Minibinder mutants against a LytR/AlgR family response regulator transcription factor from Flavobacterium gyeonganense

Target sequence: MRKIFIKDGEKRYFIQLDEIYLIESLENYTRLFFQGTKALQRRSLRQWEEMLDQTIFFRINRTEIINIHYIQELNRTSAGKLEVKLKTGELLEVSNRQAVKLKNINRI

Starting binder sequence: DRRERRRRLIARLLIQRFNYLFDRFREELAEYEASGGDPEIQERVYDIFDELQTTVMILRKKGAASERIERKYQRAERRFIRVFIGKQ

Backbone model:
């Protein structure tokens, strides 16, 4: 399970699963972030969760799934919310419910 | 219990769907090749392969992807890559 075939507009190609670092909900689509680029997909975050290993591709809130191997830092904000900084530069808020689950994950 | 019966039913239906999609993949790919590369058939094969990939990934997560299912998927993937990816 190292590659995934994707359809992105007119483009058809394989990408490496482990290069995806963020999946973002965008209205009726999701946006895959990999290799410094983005691909728009007609799948929901729930459909991604059904396909992907959730201990690696972890849903952090209503709109975002991250690849935990790209976590650079986990910090708490002054408001007490858990925040993830990705190695790729994104700074993302983790919902309270998902923060409990994220702290319990045994793998890095 | 009812949850366990539901899980078994879902897995059985996914296996049936996988086998259906695998057969459709072989049929449509043969039609694509016989047509000399019809782009409308090519797009249908793309869609079928996408569904086959999705189905096997779900089966794997559920622990329901048998050795036979994995062999079928590997054959489909190798043919798909050979026919469509090597052309680009």

All structures and effects described here are computed, and none is measured in a lab.

1. K61N+R71A is computed to be strongly favorable. K61, on binder helix 2, lies against target E50, M51 and L52 and hydrogen bonds to the backbone of E49 and L52. N61 gives up the packing and bonds to the backbone of E50, M51 and L52, so a short amide may suit the end of this target helix. Position 71 makes no lasting contact, though its share of the gain is untested. This mutant becomes the template.

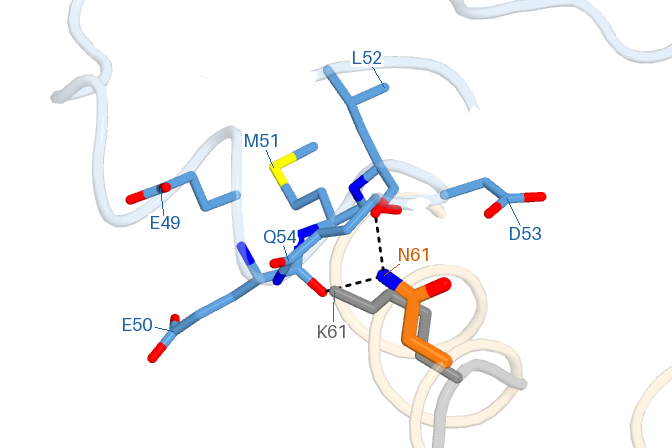
K61N beside target residues E49 to Q54, with the old side chain in gray, the new one in orange and the target in blue. Only one of the repeated predictions is pictured each time, with dashes for its possible hydrogen bonds; the text follows the consensus of the predictions, so the two can differ.

2. For F49V+F80W, the predicted effect is negative. Both binder phenylalanines rest on target F5 and F14, an aromatic patch on the strands. W80 keeps both partners, but the smaller V49 reaches only F5, and binder I85 also loses F14. Thinner coverage of F14 may be the cost. The template stays.

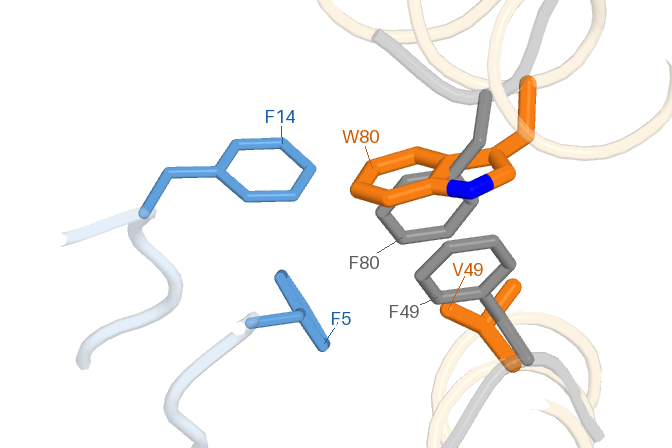
F49V and F80W with target F5 and F14.

3. M57P+I58M is computed to be strongly unfavorable. In the template, M57 packs against target I4 and M51, and I58 against target E50 and M51. The mutant has no reliably placed complex. Proline lacks a backbone NH and probably disrupts helix 2, though I58M may contribute.

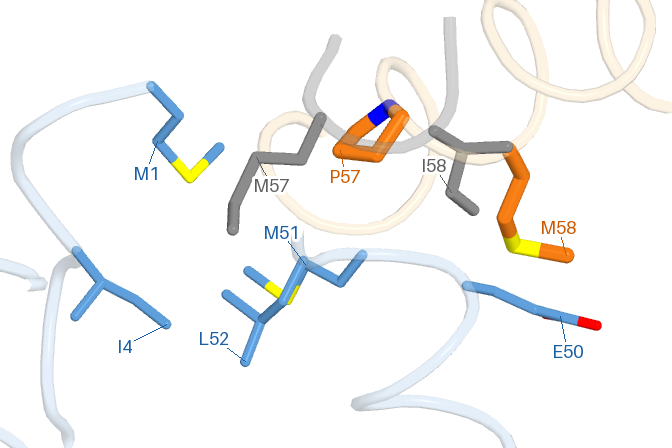
M57P and I58M with target M1, I4, E50, M51 and L52.

4. The predicted effect of V56A+Y73F is positive. Neither original residue holds a contact with the target. Now F73, on helix 3, packs against target M1, A56 grazes it, and binder Q53, M57 and R60 also gather around it. Target R2 loses a salt bridge with binder E70, but also an awkward approach to the like-charged binder R60. A smaller side chain and a less polar ring may together make room for the methionine. Both mutations enter the template.

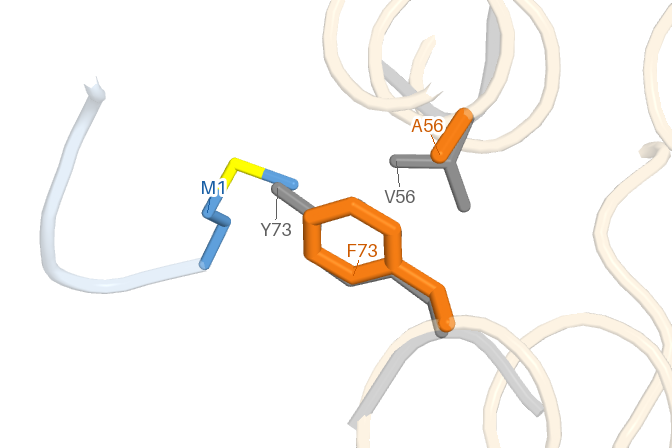
V56A and Y73F with target M1.

5. N61H+E77Y has a large negative predicted effect. N61, which in this template bonds to the backbone of target E49, E50 and L52, gives way to a ring that only brushes that region. On helix 3, Y77 keeps the contact E77 has with target F14 but cannot form its salt bridge to target K3. Binder F49 and F80 also lose F14, and R60 loses target M1. Either polar loss could matter, and both mutations are dropped.

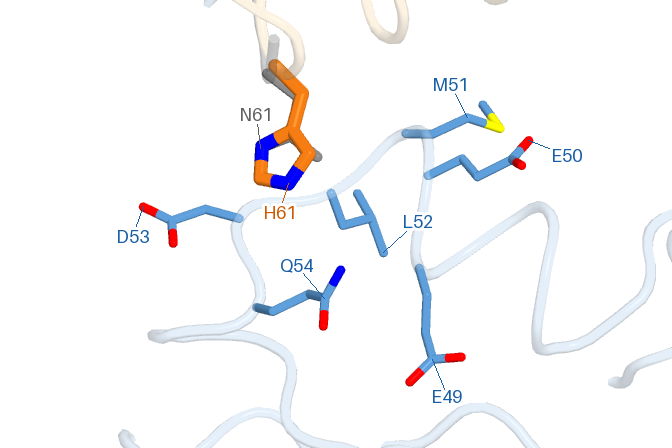
N61H with target E49 to Q54.

6. M57K+F73M is computed to be highly unfavorable. Template M57 sits among target M1, I4 and M51, and F73 also covers M1. The mutant's placement is too uncertain to read contacts from. A lysine charge among these nonpolar side chains is a plausible cause, as is removal of the ring at 73.

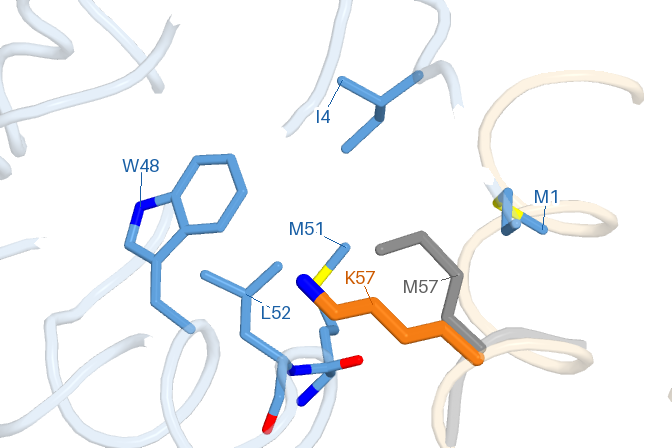
M57K laid onto the template's pose, with target M1, I4, W48, M51 and L52.

7. With E43Q+N61T, the predicted effect is strongly negative. E43, on helix 2, forms a salt bridge with target R12, which the neutral Q43 scarcely reaches. T61 leans on target M51 and L52 but keeps a backbone hydrogen bond only to E50. As with histidine, the replacement does not reproduce the bonding of asparagine, although the lost charge at 43 could also explain the result.

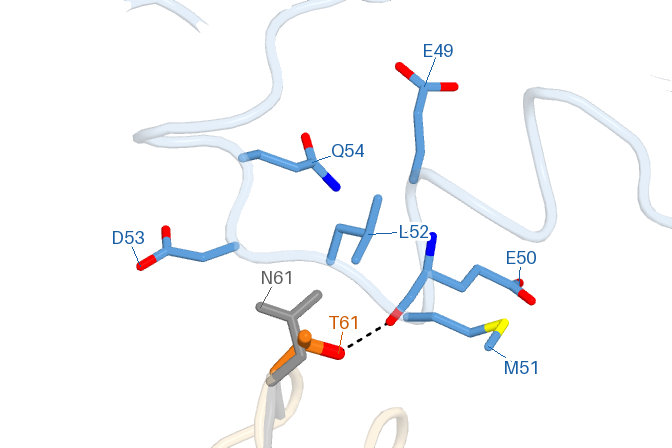
N61T with target E49 to Q54.

8. Y46Q+Q53I is computed to be very unfavorable. Both sites are on helix 2, where Y46 lies against target F5 and R12, and Q53 touches target M1, I4 and F5 while hydrogen bonding to the F5 backbone. No dependable pose emerges for the mutant. Glutamine lacks the ring's broad surface and the isoleucine side chain cannot hydrogen bond, so either change may be responsible.

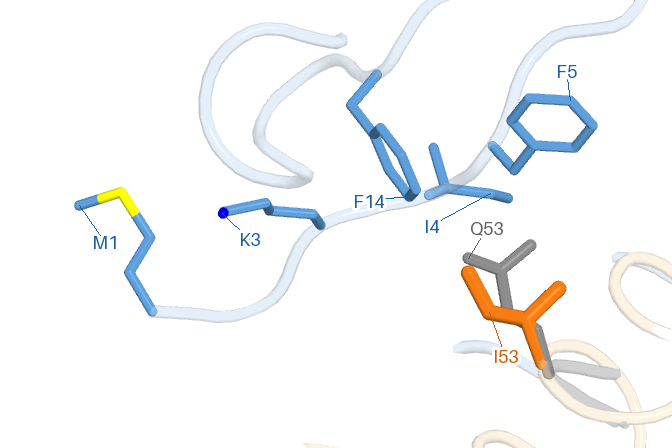
Q53I with target M1, K3, I4, F5 and F14.

9. The predicted effect of Q53E+F73I is large and negative. E53 retains the packing on target I4 and F5 and the bond to the F5 backbone, but both mutated positions lose target M1. A new contact between binder M57 and target L17 does not compensate. Uncovering M1, or placing a charge in nonpolar surroundings, may account for the decline.

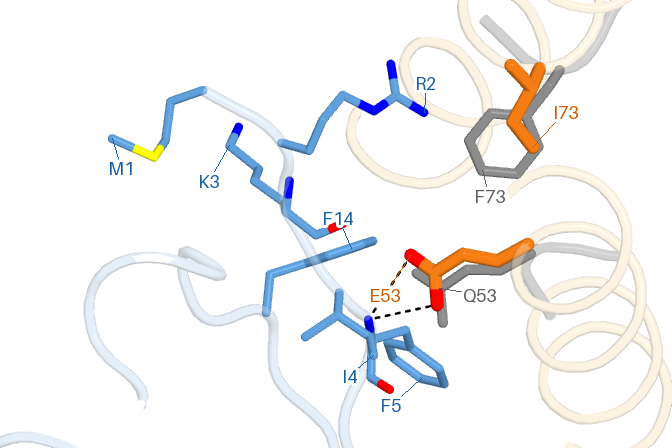
Q53E and F73I with target M1 to F5 and F14.

10. F73Y+E77D is computed to be unfavorable. The restored Y73 still packs on target M1, although binder Q53 no longer does. D77 keeps the salt bridge to target K3 but, being shorter than glutamate, misses target F14. The extra hydroxyl and the reduced reach are both possible causes, and the template keeps F73 and E77.

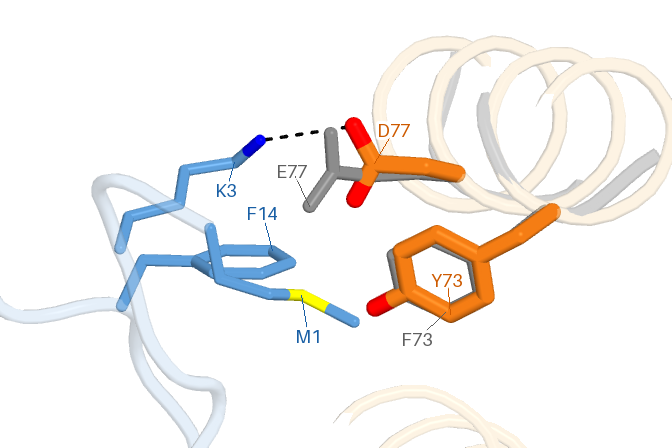
F73Y and E77D with target M1, K3 and F14.

11. F73L+I85V gives a strongly negative predicted effect. L73 does not hold target M1, and binder Q53, M57 and R60 lose it too. On the same helix, V85 falls short of target F14, which I85 reaches. Binder N61 gains packing on target L52, yet the mutant is set aside. Leucine and isoleucine at 73 both miss M1, suggesting that this contact needs a ring.

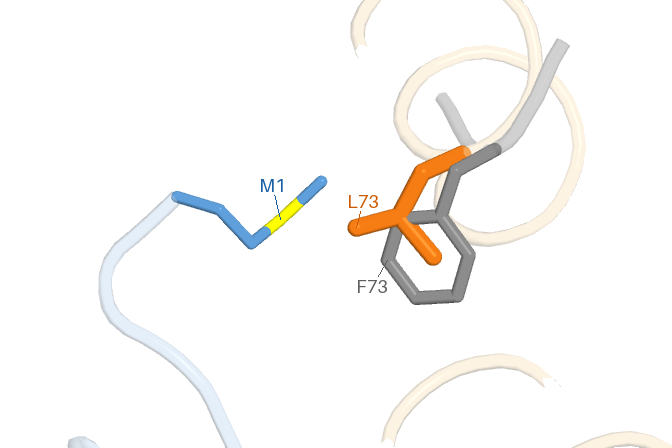
F73L with target M1.

12. D50L+R60N is computed to be favorable. D50, on helix 2, lies against target K7 and forms a salt bridge with target R43. L50 trades that bridge for packing on target F5 as well as K7, and binder E43 gains a salt bridge to K7. N60 gives up the contact R60 has with target M1. Added nonpolar coverage of F5 may outweigh these losses, though neither mutation is tested alone. Both are carried into the template.

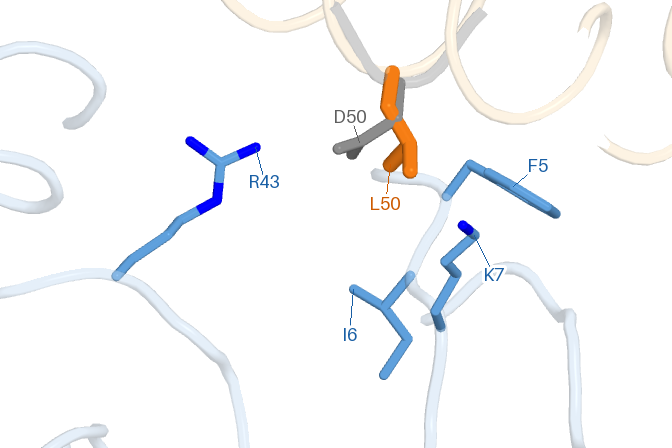
D50L with target F5, I6, K7 and R43.

13. For Q42M+I58T, the predicted effect is strongly negative. Position 42 stays clear of the target as either residue. I58 packs on target E50 and M51, whereas the smaller, polar T58 only skims them. Binder E77 and I85 also lose target F14, while binder F84 gains target F5 and R12, and N61 gains M51. The lost packing seems to count for more than the new contacts.

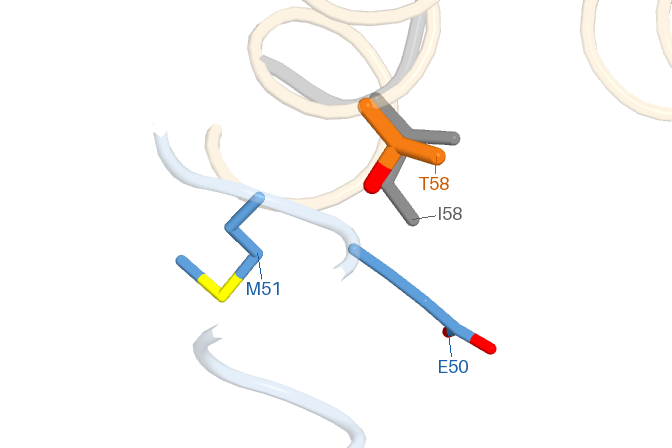
I58T with target E50 and M51.

14. Q42M+E43D is computed to be unfavorable. M42 again makes no lasting contact. Template E43 bridges to both target K7 and R12, but D43 holds only R12, probably for lack of length. Binder L50 picks up target I6, and binder E77 loses target F14. The template is unchanged.

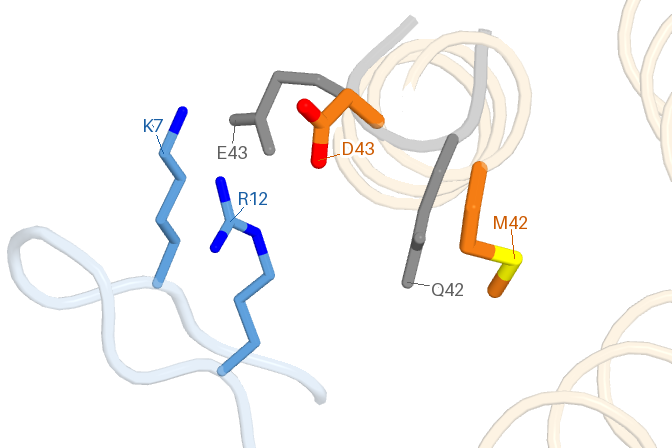
Q42M and E43D with target K7 and R12.

15. I58T+E77Q has a negative predicted effect. T58 once more has little hold on target E50 and M51, while binder N61 gains packing on M51. Q77 preserves the contact with target F14 but, without a charge, loses the salt bridge to target K3. The contacts do not clearly explain why this costs less than Q42M+I58T.

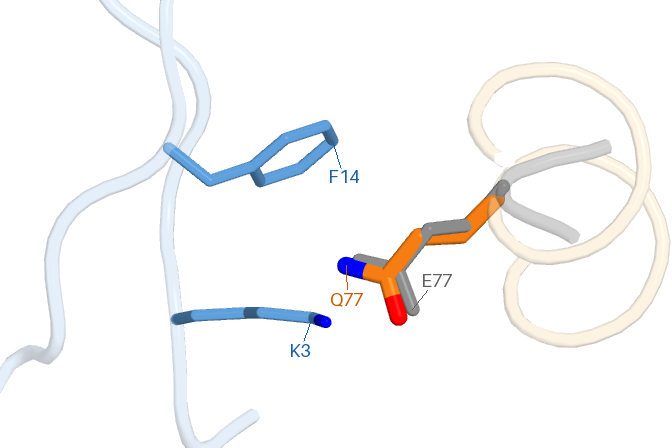
E77Q with target K3 and F14.

16. D1S+E43D is computed to be unfavorable. Binder position 1, in a loop, has no stable target contact before or after. D43 again keeps target R12 and loses K7, and binder N61 gains packing on target M51. Since E43D accompanies a decline with different partners, neither of which contacts the target, the shortened acid is the likely cause.

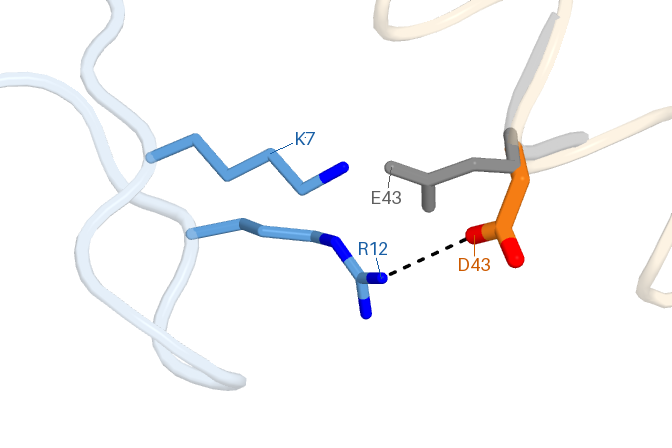
E43D with target K7 and R12.

The best design is the template from mutant 12, D50L+V56A+R60N+K61N+R71A+Y73F relative to the start. Its predicted improvement over the start is large, and its interface is modelled with confidence.

Final binder sequence: DRRERRRRLIARLLIQRFNYLFDRFREELAEYEASGGDPEIQERVYDIFLELQTTAMILNNKGAASERIEAKFQRAERRFIRVFIGKQ

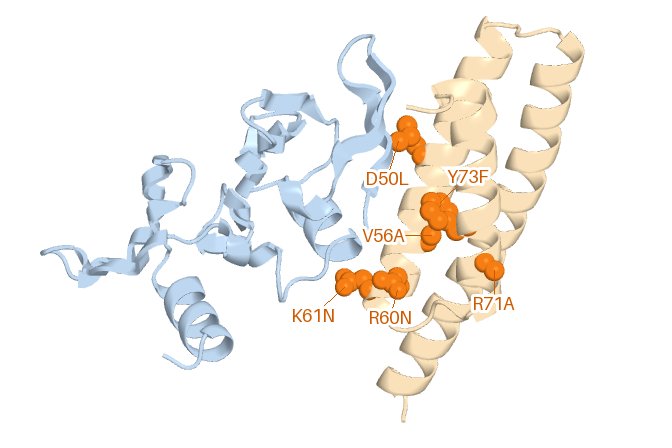
The whole final complex, with the target in pale blue, the binder in pale orange and the side chains that differ from the start as orange spheres.

The predictions favor a binder that covers the target's nonpolar side chains with helices 2 and 3. Binder Y46, F49, L50 and F80 cover target F5, while F49, F80, I81 and I85 cover target F14. Binder M57 meets target M1, I4 and M51, and I58 meets E50 and M51. Target M1 appears best served by phenylalanine at binder 73, together with alanine at 56.

At the polar sites, the predictions favor neutral amides for the target's backbone: binder Q53 at the F5 strand and N61 at the end of the E49 to M51 helix. They favor long acids for its basic side chains, with binder E43 reaching K7 and R12, and E77 reaching K3 while touching F14. Binder D47 pairs with K7 and T54 hydrogen bonds to R43, but neither is varied.

Since all mutations come in pairs, individual preferences are inferred. The changes to avoid are those found in the unfavorable mutants: proline or lysine at 57, isoleucine or glutamate at 53, histidine or threonine at 61, nonaromatic residues at 73, shortened or neutralized acids at 43 and 77, and smaller side chains at 46, 49, 58 and 85.